# Fitting a minibinder to a bacterial glutaredoxin

How can a helical binder grip a surface made largely of loops? The site on this Bacillaceae glutaredoxin mixes greasy side chains with polar ones and exposed backbone, so a partner must cover nonpolar patches without stranding hydrogen-bonding groups. All structures and outcomes here come from computation, and no experiment backs them.

Target sequence: MKNVKLYTQPACPPCEFVKNYFQMHEITYELLNIKENTAARNELINEHQSMSTPTIVIDGEVIIGFEKERIDELLEITS

Starting binder, 88 residues: QSQRERLLAQFESQARMFERALRELDGIRDPDERRERFEALDFQGELIELRVQRMAAVDPQLAASLRSREERLMRALRTHPGYAEVFQ

Backbone model:
Amino acid sequence: MKNVKLYTQPACPPCEFVKNYFQMHEITYELLNIKENTAARNELINEHQSMSTPTIVIDGEVIIGFEKERIDELLEITS
Amino acid sequence: QSQRERLLAQFESQARMFERALRELDGIRDPDERRERFEALDFQGELIELRVQRMAAVDPQLAASLRSREERLMRALRTHPGYAEVFQ
């Protein structure tokens, strides 16, 4: 089972797209809203060196934005 | 070089998200949902300001070139008719 984190912020259409993509492919993930969760915001900035949402972390591999091919490869999603 | 392009792209992405969310406010009828959208926009504005501030340490010329747009975005939010009702 892959460890998947999705960092989001409110009013973020690309974030909603990723949520739908993960749900469509039945991906289990931890949803981290950086407005409501200060620890997640600090983790995004300090551990993943990102200020952007969506940011996706899959078993420690940081993906800023929706890079479909890399995401599919890491999650073993068949296209 | 590629760092400058990445920083600019990330700023543009956040700015477009902010502008879209601001335009959509007039279509939100529920008072609680409108308040949440203003709070979301205020947070997004803080991220935009922080982004330009951190950018100044790495690429001062790029940061300087984005200041006027940053200021226009913040003014558009703060002068919006409903803003004062949420943050006063």

Each variant edits the reference, the best design so far, and is compared with it.

## 1. What does F43→W do in binder helix 2?

Prediction: Binding is expected to be much weaker, so the starting design remains the reference. F43 rests against target I34, K35 and R41, whose hydrocarbon portions suit a flat, nonpolar ring. With tryptophan, the binder has no reliable placement, perhaps because the larger ring does not fit.

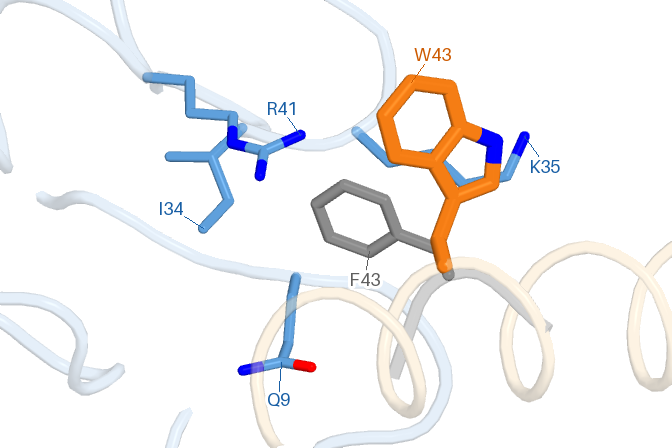
F43→W overlaid on the reference pose near target Q9, I34, K35 and R41, with the old side chain gray, the new one orange and target residues blue. Dashes in these pictures mark polar contacts in a single prediction; the text follows the consensus of the predictions, so the two can differ.

## 2. How does Q10→G in helix 1 fare?

Prediction: The edit is predicted to be advantageous, and the variant becomes the reference. Binder Q10 only grazes target S52 and I64, and glycine makes no lasting contact. Elsewhere, binder R54 now meets target M51. Removing a marginal side chain may let the helices settle differently.

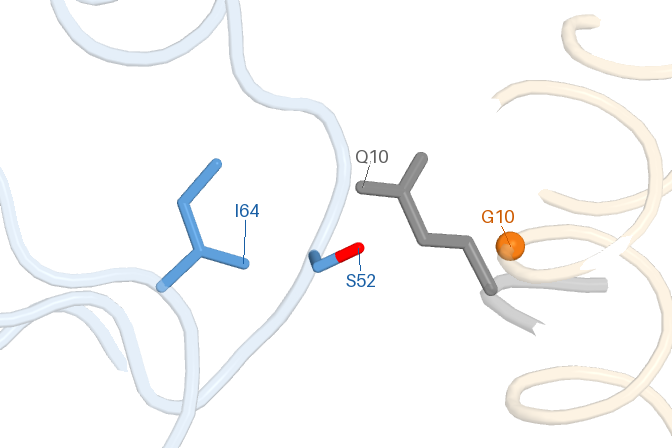
Q10→G with target S52 and I64.

## 3. What follows from L7→F with L50→M?

Prediction: The pair is predicted to weaken binding greatly and is dropped. In helix 1, L7 brushes target M51, while F7 has no steady partner. In helix 2, the more flexible methionine keeps leucine's contact with that same residue. Binder R37 loses target A11, but these modest shifts hardly explain so large a setback.

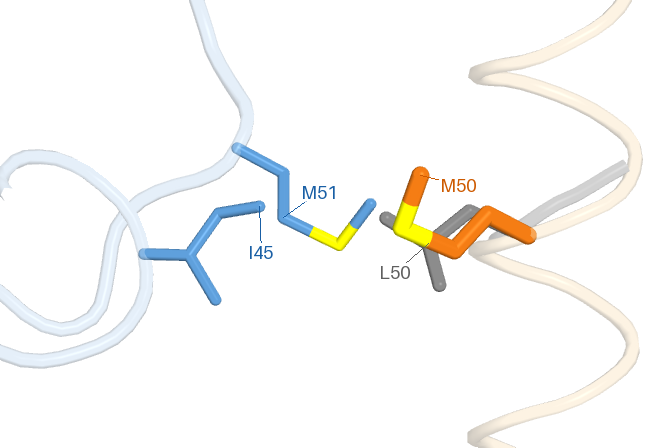
L50→M with target I45 and M51.

## 4. What happens with A40→I and F43→M in helix 2?

Prediction: Predicted binding is far weaker, and the reference stays. A40 normally lies against target P10, and F43 against target I34, K35 and R41. The variant cannot be positioned with confidence. Branched isoleucine may crowd the proline, or methionine may replace the rigid ring poorly.

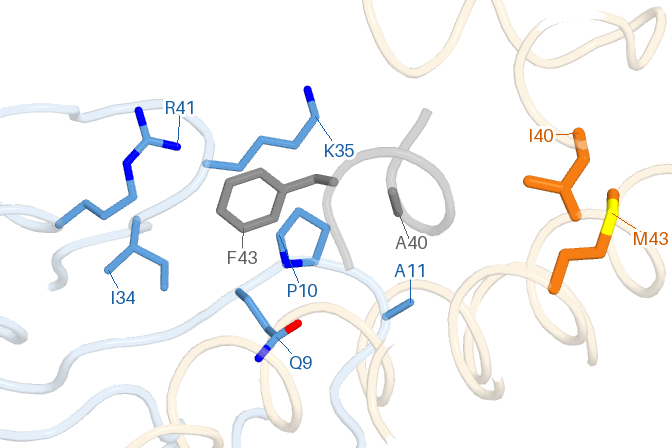
A40→I and F43→M overlaid on the reference pose near target P10, I34, K35 and R41.

## 5. How do M17→W and R51→I fare together?

Prediction: They are predicted to be severely damaging and are not kept. M17 in helix 1 touches target Q9 and C12. R51 in helix 2 lies along target M51, hydrogen-bonding to its backbone and to target S52. The variant's placement is uncertain. Tryptophan adds bulk and isoleucine cannot make those bonds, so either could contribute.

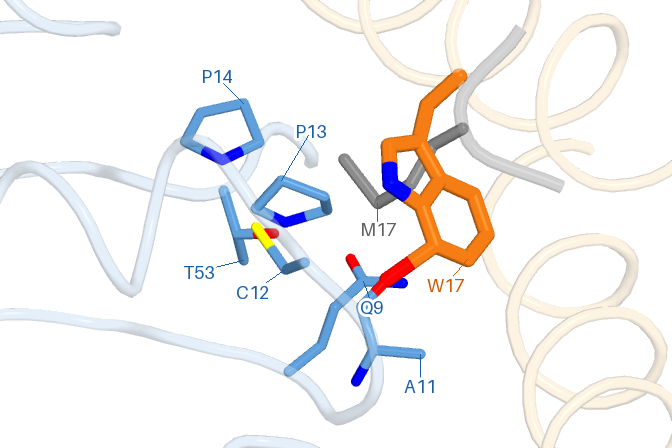
M17→W with target Q9, A11, C12, P13, P14 and T53.

## 6. What comes of Q14→H with R51→L?

Prediction: Modelled binding is much weaker, leaving the reference unchanged. In helix 1, histidine preserves glutamine's hydrogen bond to target Q9 and adds one to the target M51 backbone. Leucine still touches that methionine but gives up arginine's hydrogen bonds, and binder R54 loses its contact there. A new hydrogen bond does not guarantee a better interface.

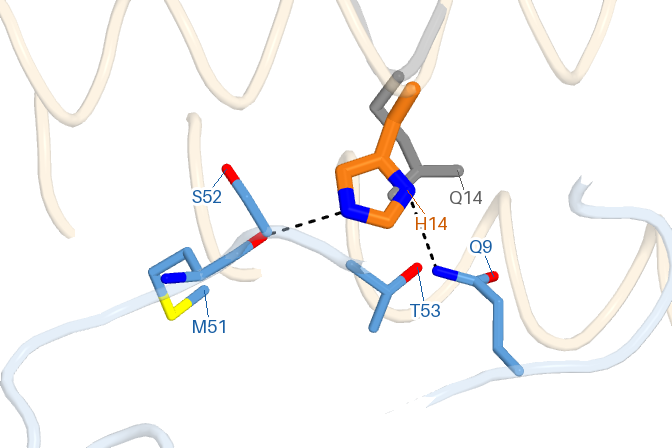
Q14→H with target Q9, M51, S52 and T53.

## 7. What is the effect of F43→Y with R51→H?

Prediction: This combination is predicted to weaken binding sharply and is set aside. Tyrosine stays against target I34 and K35 and hydrogen-bonds to the I34 backbone, but loses target R41. Histidine touches target M51 without arginine's hydrogen bonds, and binder R37 leaves target A11. The cost cannot be assigned to either edit.

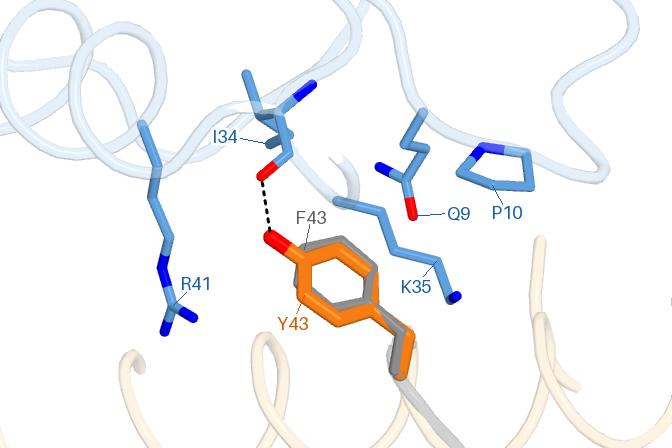
F43→Y with target Q9, P10, I34, K35 and R41.

## 8. What if F43→Y comes with E39→Q?

Prediction: Binding is computed to be far weaker, so the reference holds. E39 in helix 2 only skims target K35, though its negative charge could attract the lysine. With that charge removed and a hydroxyl added to the binder's ring, no dependable complex emerges. Tyrosine's recurrence casts suspicion on it without isolating it.

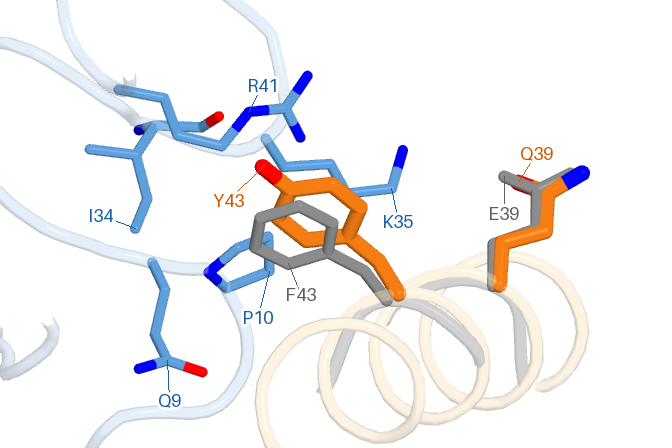
E39→Q and F43→Y overlaid on the reference pose near target Q9, P10, I34, K35 and R41.

## 9. What does A40→E do alone?

Prediction: The edit is predicted to be highly damaging and is discarded. Alanine's methyl group meets the nonpolar ring of target P10, whereas the glutamate variant has no reliable placement. A longer, charged side chain probably suits this close approach poorly.

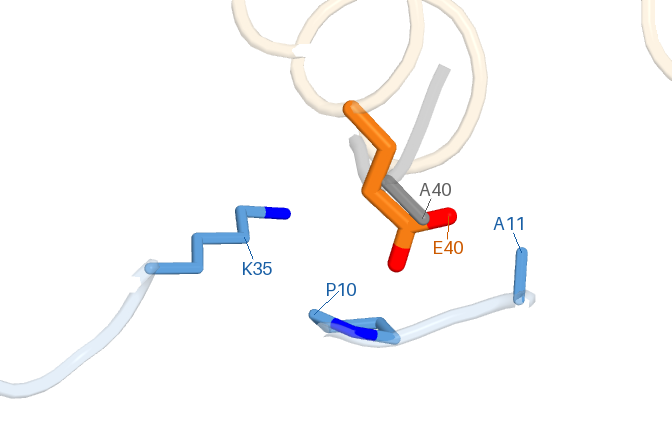
A40→E with target P10, A11 and K35.

## 10. How does M17→Q fare in this reference?

Prediction: Predicted binding is much weaker, and methionine stays. M17 covers target Q9 and C12, while glutamine leaves the binding geometry uncertain. The side chains are similar in length, so this arrangement may depend on methionine's nonpolar character.

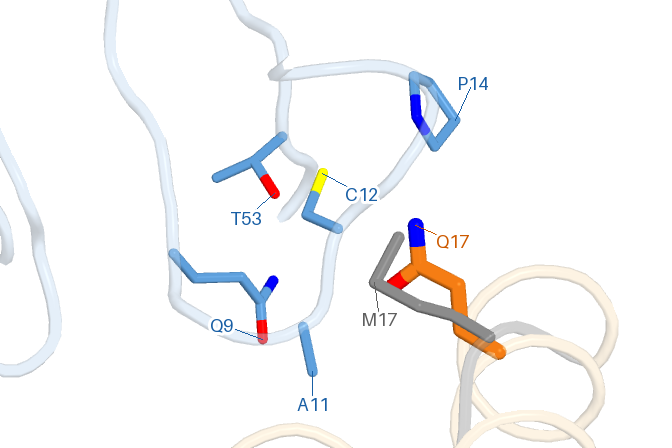
M17→Q with target Q9, A11, C12, P14 and T53.

## 11. What does Q14→E do here?

Prediction: It is predicted to weaken binding greatly and is not adopted. Binder Q14 hydrogen-bonds to target Q9, but the glutamate variant cannot be placed reliably. Glutamate keeps the shape while adding charge and losing the ability to donate a hydrogen bond, which may matter in these surroundings.

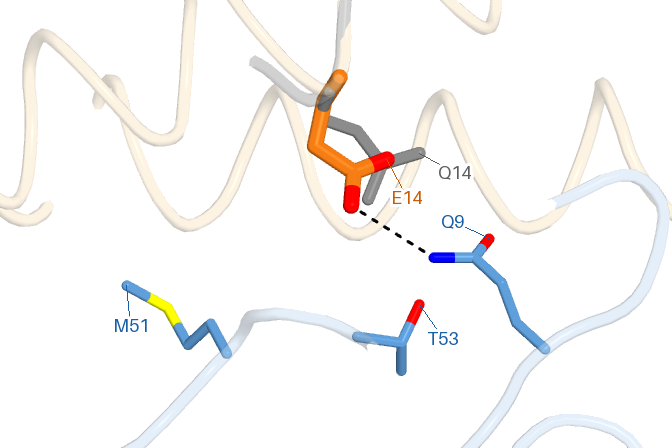
Q14→E with target Q9, M51 and T53.

## 12. What follows from Q44→H with R51→I in helix 2?

Prediction: The pair is predicted to strengthen binding and becomes the reference. Histidine retains glutamine's hydrogen bonds to the backbone of target P10 and A11, and also leans on and hydrogen-bonds to target Q9. Isoleucine keeps a nonpolar contact with target M51 while giving up arginine's hydrogen bonds.

Binder Q14 now bonds to the target M51 backbone and F43 reaches target Q9, while M17 loses target Q9 and R37 loses target A11. This reorganization may offset the lost bonds, though neither edit earns the credit alone.

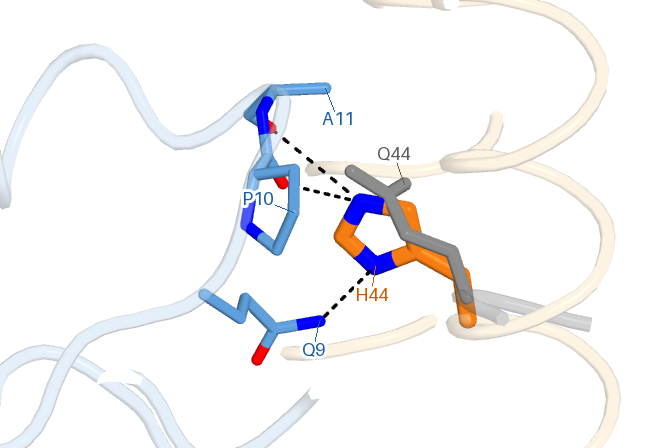
Q44→H with target Q9, P10 and A11.

## 13. What happens with M17→Q and A21→G in helix 1?

Prediction: Predicted binding is stronger, and both edits join the reference. Glutamine keeps methionine's contact with target C12 and adds a hydrogen bond to the target T53 backbone. Glycine gives up alanine's faint contact with target A11. The contrast with variant 10 could reflect G21, the reorganized interface around H44 and I51, or both.

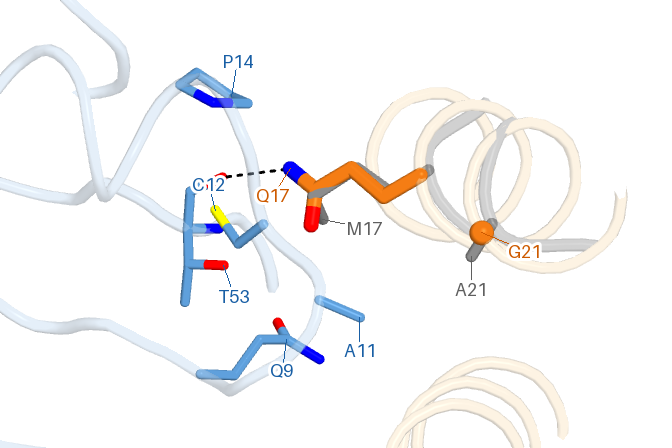
M17→Q and A21→G with target Q9, A11, C12, P14 and T53.

## 14. How do R6→F and A40→S fare together?

Prediction: They are predicted to be very damaging, and neither is kept. R6 in helix 1 lies against and hydrogen-bonds to target Q49, a bond phenylalanine's ring cannot replace. Serine puts a hydroxyl where alanine meets target P10. Either mismatch could explain why the variant lacks a convincing placement.

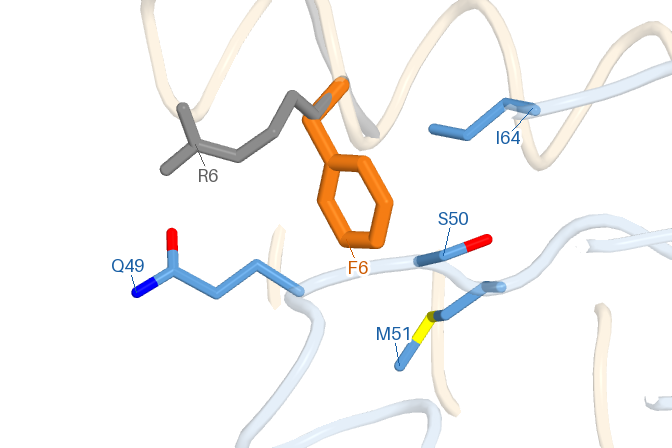
R6→F and A40→S overlaid on the reference pose near target Q49, S50, M51 and I64.

## 15. What does Q14→E do in the current reference?

Prediction: The edit is predicted to be tolerated, with no clear gain, so Q14 stays. Glutamate keeps the hydrogen bond to target Q9, touches target S52, and bonds to the backbone of target T53 instead of M51. Binder H44 gains side-chain packing with target A11, and L47 with target I34. Compared with variant 11, the altered surroundings seem to accommodate the charge.

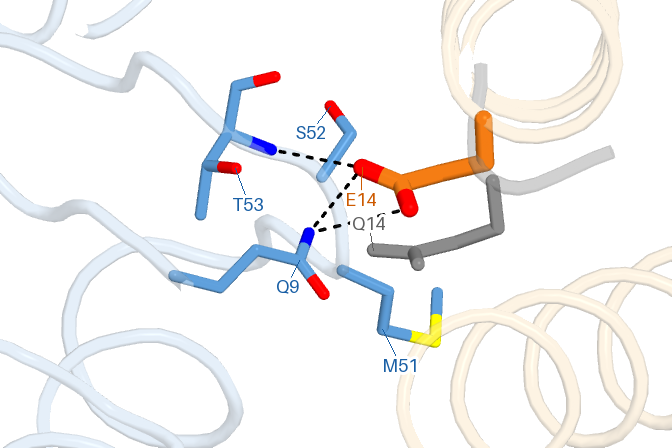
Q14→E with target Q9, M51, S52 and T53.

## 16. What if Q14→E comes with R20→V?

Prediction: Predicted binding is essentially unchanged, and the reference remains. E14, H44 and L47 behave as in variant 15. In helix 1, R20 rests on target P13, which the shorter valine scarcely reaches. That contact appears dispensable, at least alongside E14.

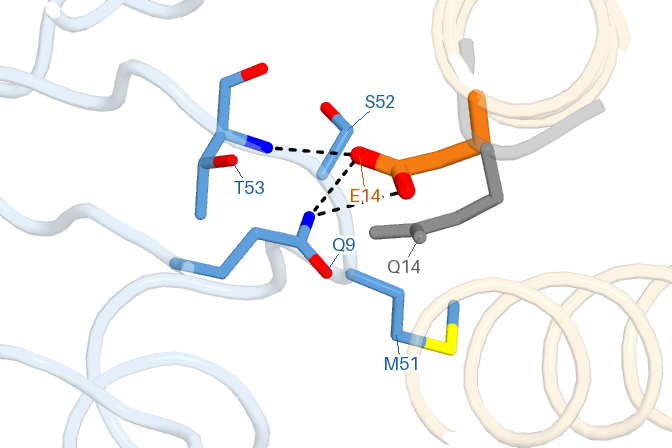
Q14→E with target Q9, M51, S52 and T53.

## 17. What is the effect of F43→Y with R54→M?

Prediction: Binding is expected to be far weaker, and the pair is dropped. In the reference, F43 touches target Q9, I34, K35 and R41, and R54 in helix 2 lies against target M51. The variant's position is unresolved. Tyrosine again accompanies a large loss, but removing arginine's charge and reach may also matter.

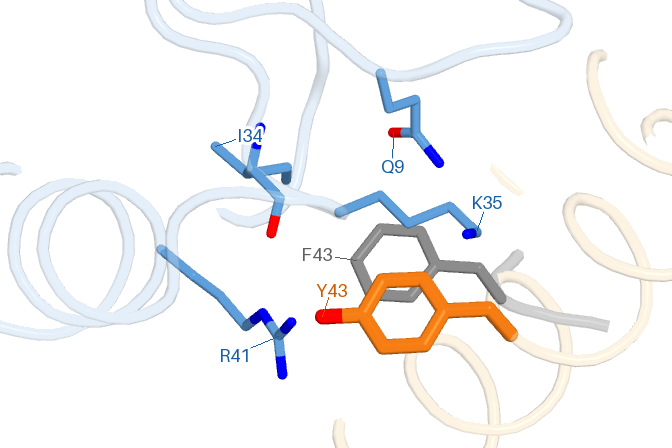
F43→Y overlaid on the reference pose near target Q9, I34, K35 and R41.

## 18. What comes of F43→A with A64→L?

Prediction: The pair is predicted to weaken binding substantially, so the reference stands. Of the ring's partners, alanine keeps only target K35, and binder H44 loses its hydrogen bond to target Q9. Position 64 in helix 3 has no steady target contact before or after. Losing the ring is the likelier cause, though an effect of leucine on the fold is possible.

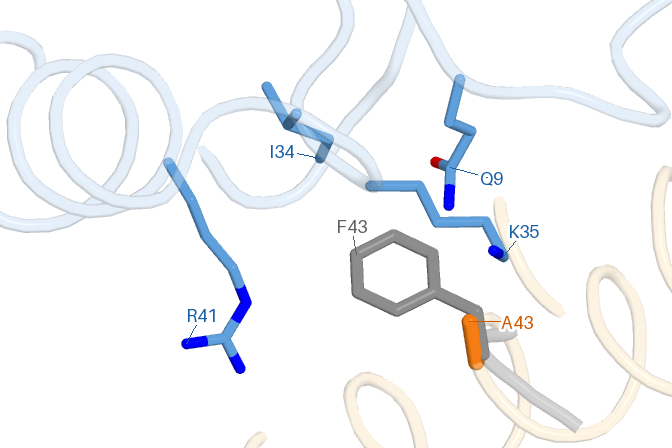
F43→A with target Q9, I34, K35 and R41.

## What does this target want from a binder?

The best design is variant 13, carrying Q10→G, M17→Q, A21→G, Q44→H and R51→I. Its interface is modelled with confidence, and its predicted binding is much stronger than the start's.

Final sequence: QSQRERLLAGFESQARQFERGLRELDGIRDPDERRERFEALDFHGELIELIVQRMAAVDPQLAASLRSREERLMRALRTHPGYAEVFQ

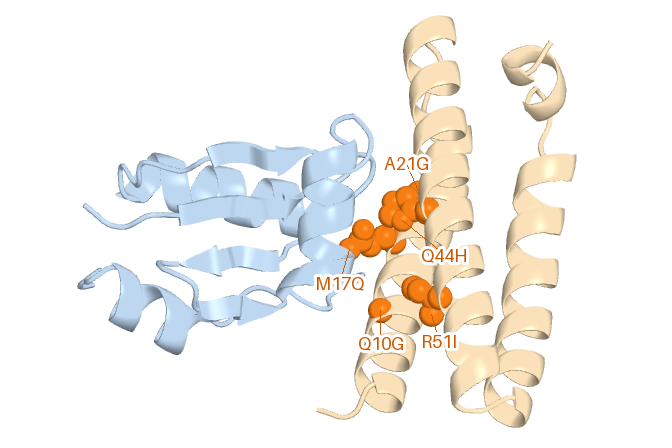
The final complex, with the target pale blue, the binder pale orange and side chains that differ from the start as orange spheres.

On helix 2, the predictions favor phenylalanine at 43, against target Q9, I34, K35 and R41, and a small, nonpolar alanine at 40, against target P10. They favor histidine at 44, bonding to target Q9 and the P10–A11 backbone, together with isoleucine at 51, which joins binder L50 and R54 around target M51.

On helix 1, they favor glycine at 10 and hydrogen-bonding side chains facing the loops: R6 to target Q49, Q14 to target Q9 and the M51 backbone, and Q17, accompanied by G21, to the target T53 backbone. Binder position 20 appears more forgiving.

The predictions argue against replacing F43 or A40, since every such variant fares far worse, although only F43→W and A40→E are tested alone. They also warn against moving polar edits between designs unchecked: Q17 and E14 are each damaging in one setting and acceptable in another.